# Substitutions in a minibinder against ribosomal protein L30

The target is 50S ribosomal protein L30 from Candidatus Woesearchaeota.

Target sequence: MAKKQKAQDQQVVGEDSTLKELRQKITDNKVVLGTERVLKALREQAVERVLVARNCPDQIRNDLVHYAALVNIPIITLGLNNEELGVFCKKNFFVSVLATQ

Starting binder: SEEEKEELMEIMKDLAEKIAEAKAKYPDAEEILDELKDQLEDLQDALQQSGDRERKIKLIRKMLKDLIEKFEEFIEENQ

Here is the predicted structure of the unmutated complex.
Amino acid sequence: MAKKQKAQDQQVVGEDSTLKELRQKITDNKVVLGTERVLKALREQAVERVLVARNCPDQIRNDLVHYAALVNIPIITLGLNNEELGVFCKKNFFVSVLATQ
Amino acid sequence: SEEEKEELMEIMKDLAEKIAEAKAKYPDAEEILDELKDQLEDLQDALQQSGDRERKIKLIRKMLKDLIEKFEEFIEENQ
Repeated sequence: MAKKQKAQDQQVVGEDSTLKELRQKITDNKVVLGTERVLKALREQAVERVLVARNCPDQIRNDLVHYAALVNIPIITLGLNNEELGVFCKKNFFVSVLATQ
Repeated sequence: SEEEKEELMEIMKDLAEKIAEAKAKYPDAEEILDELKDQLEDLQDALQQSGDRERKIKLIRKMLKDLIEKFEEFIEENQ
């Protein structure tokens, strides 16, 4: 369970690692927020991963799964809801869907 | 309250129609209008999931007010 540096809070080590990577991408301005904008970025093949809030509506998630599969991009469901993910992204709006680039 | 949620839903519906009209009128501004549309859809989903939690509904009302202001600023800048 521990990394070389010792576990920080973790049980869900994969999610902690994912959130740390997301934080780095946010700092580097390498994220796209919003369903329509993420779908556009998928079509342009400019996406590393898609991440969705745990309360992302099923209709939206199913569309993302369909299009991400066409370009071999993974989708990760976070344990954060859209309010928490918005705060994590340091935005004053809710975020259900984002992509890293 | 139920009346408050119905009021917010109607305001959100009106804004959604105005954003769609703006997308038709300003095709070169698709990026910013899609940002506004995406933010509005997330608010609509949050309101539908809010139940009777007053803190959440109050937050949604504030965010909707901010979103309307962003849209109005867009319209002003593109007239």

All structures, and all verdicts on whether binding rises, falls or holds, are computed rather than measured.

## E31D and M63F

Binder E31, on helix 2, forms a salt bridge with target R37, and M63, on helix 3, rests against target F93 and F94. What do a shorter acid and an aromatic ring do?

The calculation disfavors the mutant, and the starting design remains the parent. No reliable pose emerges to explain why.

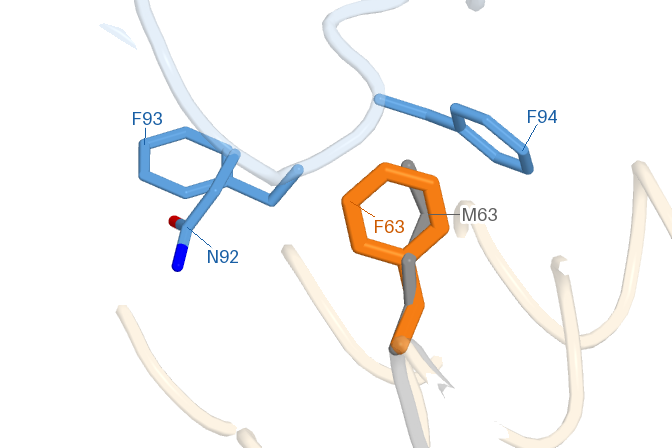
M63F overlaid on the parent's pose near target N92, F93 and F94, with the old side chain gray, the new one orange and target residues blue. These views use one predicted model apiece and draw its polar contacts as dashes; only those that persist from model to model count as bonds in the text.

## E35L, Q39A and L59F

Binder E35 (helix 2) pairs with target R37, Q39 meets target F93, and L59 (helix 3) meets target F94. How do these hydrophobic replacements fare?

Predicted binding weakens, so the parent stays. The pose is uncertain, though a lost charge pair or crowding at F94 could contribute.

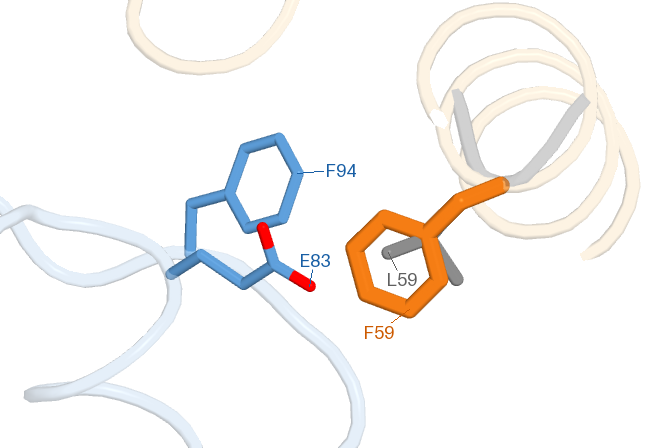
L59F overlaid on the parent's pose, with target E83 and F94.

## E31D, D45W and M63Y

Binder D45, on helix 2, lies against target P57. What happens when it becomes tryptophan, alongside changes at the contacts with target R37 (E31) and F93 and F94 (M63)?

The modelled interaction gets much stronger, and this mutant becomes the parent. W45 keeps the P57 contact, Y63 adds target N92, and D31 only grazes R37. Broad rings plausibly suit the proline and phenylalanines, although no substitution is isolated.

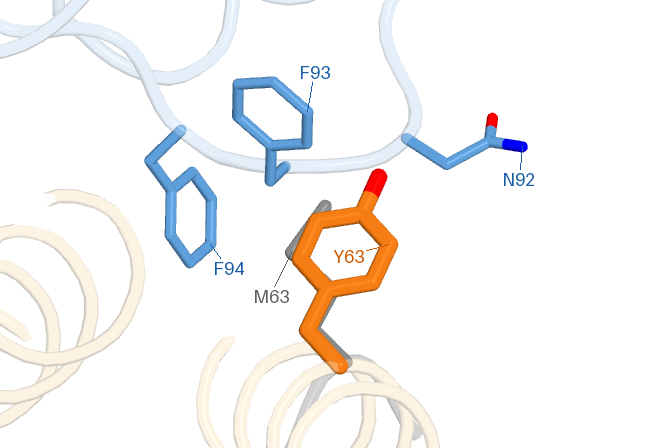
M63Y with target N92, F93 and F94.

## Q39F, W45I and Y63A

Binder Q39 touches target F93, W45 touches P57, and Y63 spans N92 to F94. Can one new ring replace two?

Binding is predicted to be far weaker, and the parent is kept. F39 still meets F93, and I45 reaches target P57 and I60, but A63 loses steady contact, a likely cost. The salt bridge from binder E35 also disappears.

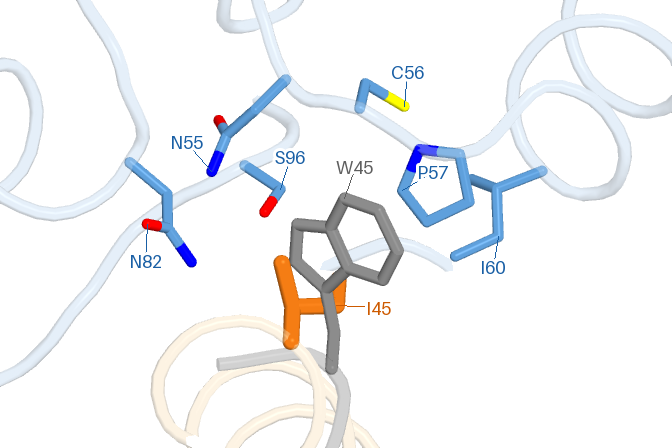
W45I with target residues including N55, P57 and I60.

## Q39Y, Q49T and Y63E

Binder Q49, on helix 2, hydrogen-bonds to target N55, while Q39 and Y63 share target F93. What follows from changing all three?

The mutant is strongly disfavored by the calculation and set aside. Its placement is unreliable, but a charged glutamate seems a poor neighbor for phenylalanines.

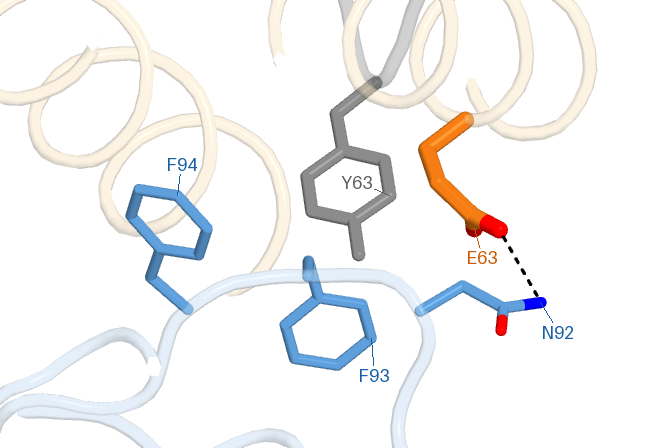
Y63E with target N92, F93 and F94.

## E30L and E35Q

On helix 2, binder E30 and E35 form salt bridges with target K40 and R37, respectively. Does removing both charges matter?

Predicted binding is about the same, and the parent stays. L30 makes no lasting contact, while Q35 still lies against R37. Binder D34 and D38 gain contacts, which may compensate, or these bridges may simply contribute little.

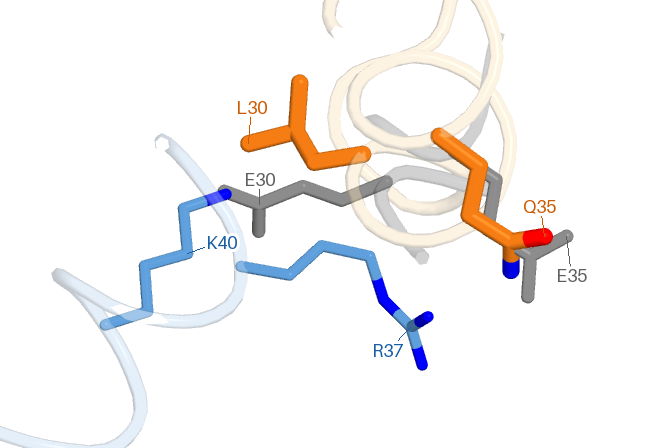
E35Q and E30L with target R37 and K40.

## D31E, E35R and D42Y

Binder D31 and E35 face target R37. D42, on helix 2, touches target F94 and hydrogen-bonds to S96, including its backbone. How does this trio respond?

The modelled interaction gets much weaker, leaving the parent in place. No dependable pose results. R35 may repel R37, and tyrosine probably cannot reproduce the compact bonding of D42.

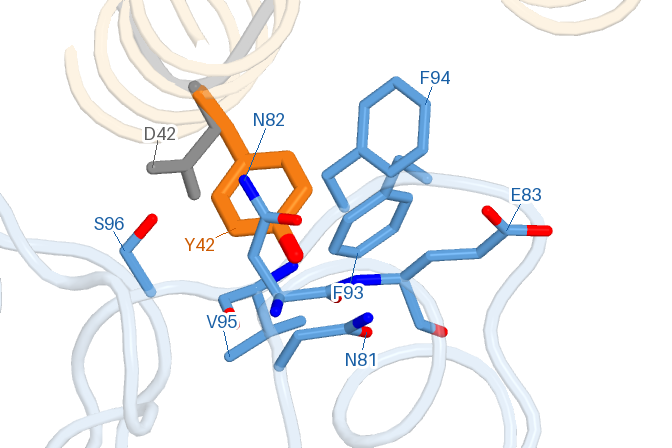
D42Y overlaid on the parent's pose, with target residues including F94, V95 and S96.

## E10Q, L36F and E77K

Binder E10, L36 and E77, on helices 1, 2 and 3, make no steady target contact. Can changing them matter?

The mutant is predicted to bind more tightly and becomes the parent. The new residues also lack steady contacts, so the interface does not explain the gain. Altered helix packing or overall charge might.

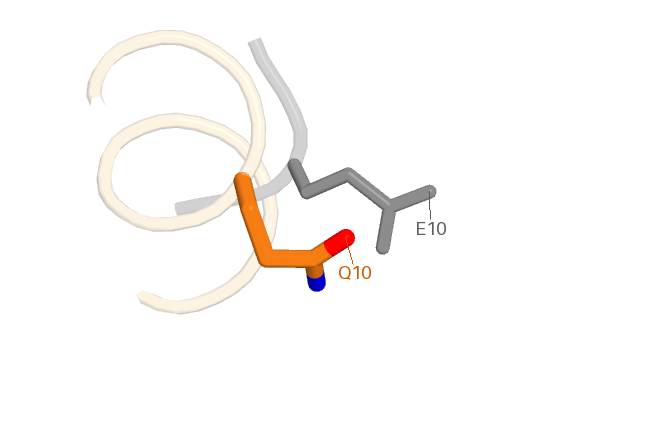
E10Q, with no target residue close enough to draw.

## D38W, D42V and W45N

Binder D38, on helix 2, hydrogen-bonds to the backbone of target T35, E36 and R37. D42 bonds to target S96, and W45 meets P57 and the N55 backbone. What does replacing them do?

Computed binding falls sharply, and the parent stands. The pose is unresolved. D38 probably caps the start of a target helix by accepting bonds from backbone NH groups, which tryptophan cannot mimic.

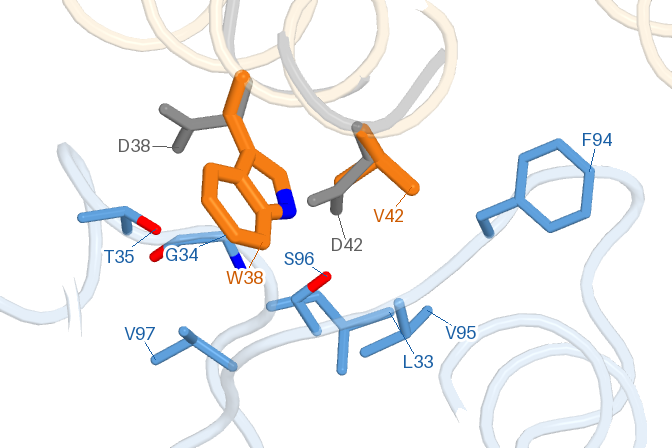
D38W and D42V overlaid on the parent's pose, with target residues including G34, T35, F94 and S96.

## E30M, D42N and D66Y

Binder E30 brushes target K40, D66 (helix 3) brushes target N92, and D42 bonds to target S96. Can all three be neutral?

The calculation heavily disfavors this mutant, so it is dropped. No trustworthy pose is found. Since E30 was replaceable earlier, suspicion falls more on D42N or D66Y.

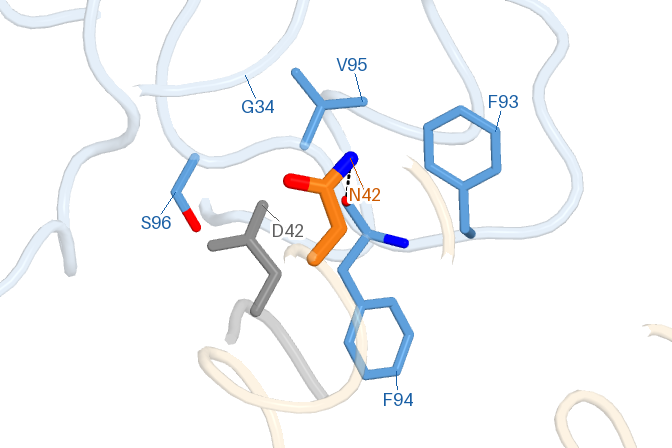
D42N with target residues including F94, V95 and S96.

## E17I and E41Q

Neither binder E17 (helix 1) nor E41 (helix 2) steadily touches the target. What comes of removing their charges?

The modelled interaction gets stronger, making this the parent. Neither new residue engages the target, but binder D42 gains packing with target V95 and S96, and W45 with S96. The benefit may be indirect, through better seating of helix 2.

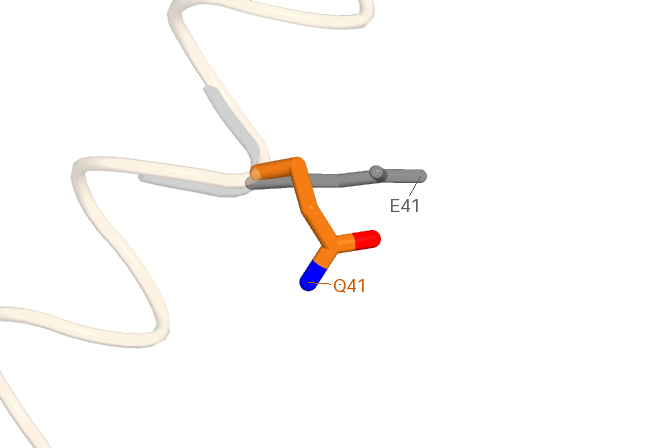
E41Q, with no target residue near enough to show.

## E35M, A46G and Y63A

Binder E35 pairs with target R37, A46 (helix 2) abuts target F94, and Y63 covers N92 to F94. What is the effect of these substitutions?

Much weaker binding is predicted, and the parent is retained. M35 merely skims R37, G46 target N82 and F94, and A63 N92. The target's phenylalanines probably lose valuable cover, and glycine may loosen the helix.

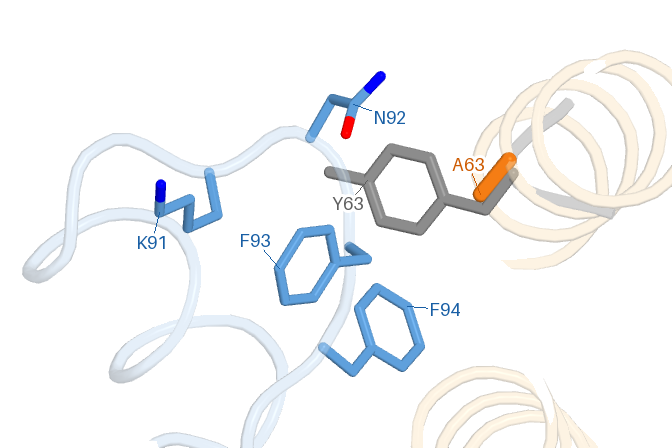
Y63A with target K91, N92, F93 and F94.

## E35Q, D42N and W45G

Binder E35 pairs with target R37, D42 engages F94 to S96, and W45 contacts target P57, I60 and S96. How do two amides and a glycine compare?

The mutant is predicted to bind far more weakly and is discarded. Q35 stays against R37. N42 bonds to S96 and the F94 backbone but loses the S96 backbone bond, while G45 makes no steady contact. Because E35Q was tolerated before, positions 42 and 45 are the likelier causes.

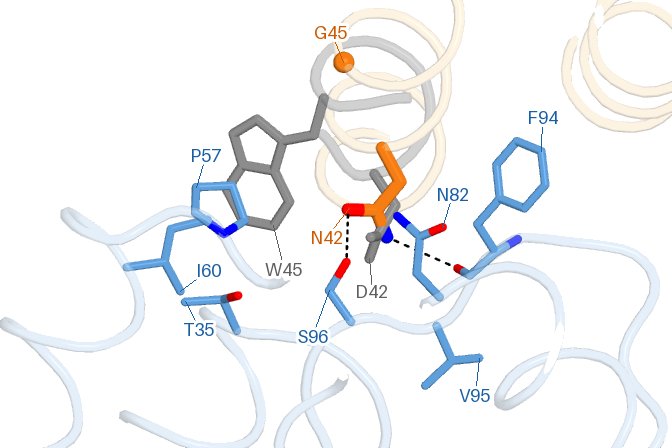
D42N and W45G with target residues including P57, I60, F94 and S96.

## D31A, Q49P and R55Q

Binder D31 and R55 (helix 3) form salt bridges with target R37 and E83, respectively, and Q49 bonds to target N55. Are these polar contacts replaceable?

The modelled interaction weakens greatly, so the parent continues. A31 and P49 disengage, Q55 shifts to target N82 and F94, and binder K56 also loses E83. Lost charge pairing and a proline-distorted helix are both plausible causes.

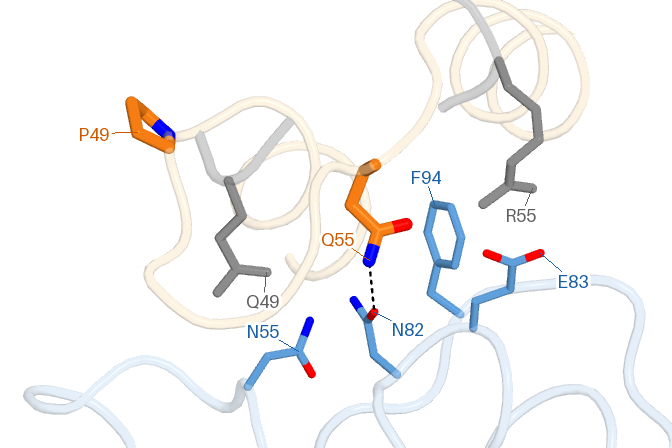
R55Q and Q49P with target N55, N82, E83 and F94, the parent overlaid on the mutant's pose.

## D42S and K56N

Binder D42 bonds to target S96, and K56, on helix 3, pairs with target E83. Will smaller polar residues serve?

The calculation strongly prefers the parent, which is kept. S42 retains only target F94, N56 loses contact, and binder Q49 releases target N55. Both replacements may be too short, and both lack the original charge.

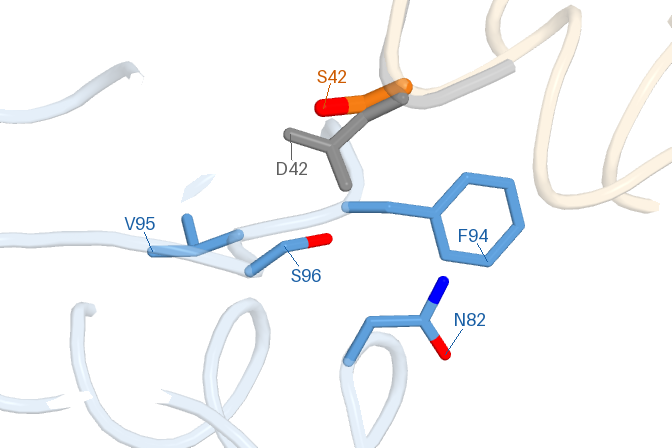
D42S with target N82, F94, V95 and S96.

## L43I and Y63L

Binder L43, on helix 2, rests against target F94, and Y63 spans N92 to F94. Does it matter which hydrophobic shapes sit here?

Predicted binding drops steeply, and the parent is unchanged. I43 hardly reaches F94, and L63 keeps F94 alone, suggesting that fit and reach matter beyond hydrophobicity.

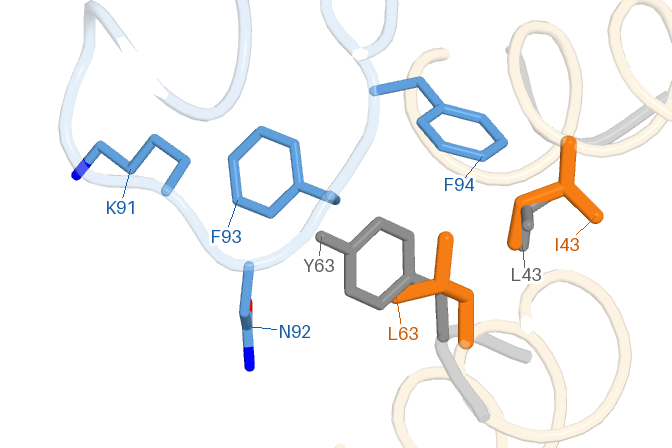
Y63L and L43I with target K91, N92, F93 and F94.

## A46L, L59N and Y63F

Binder A46, L59 and Y63 all contact target F94, and L59 also meets target E83. What happens when this lining is reshaped?

The mutant is far less favored computationally, and the parent holds. With no credible pose, crowding by L46, the polarity of N59 and the missing tyrosine hydroxyl all remain possible explanations.

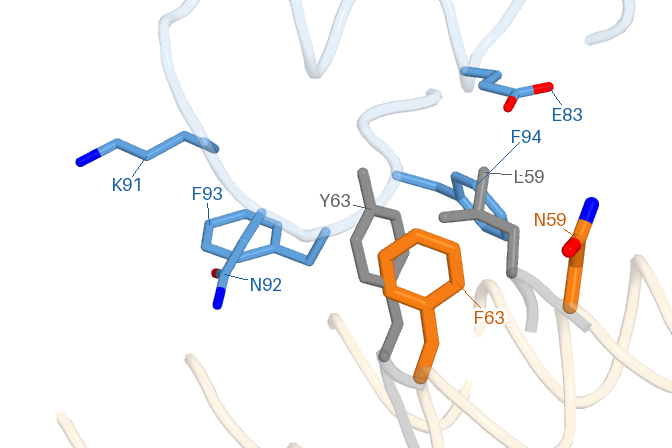
Y63F and L59N with target residues including E83, N92, F93 and F94.

## What the predictions favor

The best design carries E10Q, E17I, E31D, L36F, E41Q, D45W, M63Y and E77K. It is predicted to bind far more tightly than the start, with a confidently modelled interface.

Final binder: SEEEKEELMQIMKDLAIKIAEAKAKYPDAEDILDEFKDQLQDLQWALQQSGDRERKIKLIRKYLKDLIEKFEEFIEKNQ

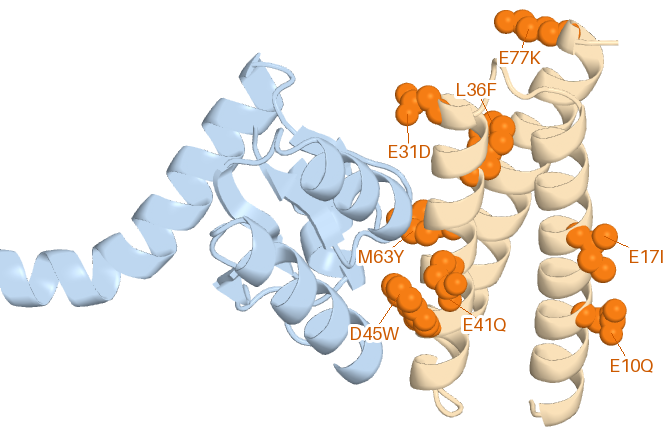
The final complex, with the target pale blue, the binder pale orange and side chains that differ from the start as orange spheres.

The predictions favor a close hydrophobic fit around target F93 and F94, supplied by binder L43, a small A46, L59, I60 and a tyrosine at 63. They also favor tryptophan at binder position 45, over target P57.

The preferred polar anchors are binder D38 at the backbone of target T35 to R37, D42 at target S96, and Q49 at target N55. Binder R55 and K56 complement target E83, and acids face target R37, although the charges at binder 30 and 35 appear dispensable. Substitutions outside the contact surface can also improve predicted binding.

Since every mutant combines substitutions, individual assignments remain inferences. The calculations argue against shrinking binder W45 or Y63, replacing D38 or D42, putting glycine or proline in helix 2, and removing the positive charges facing target E83.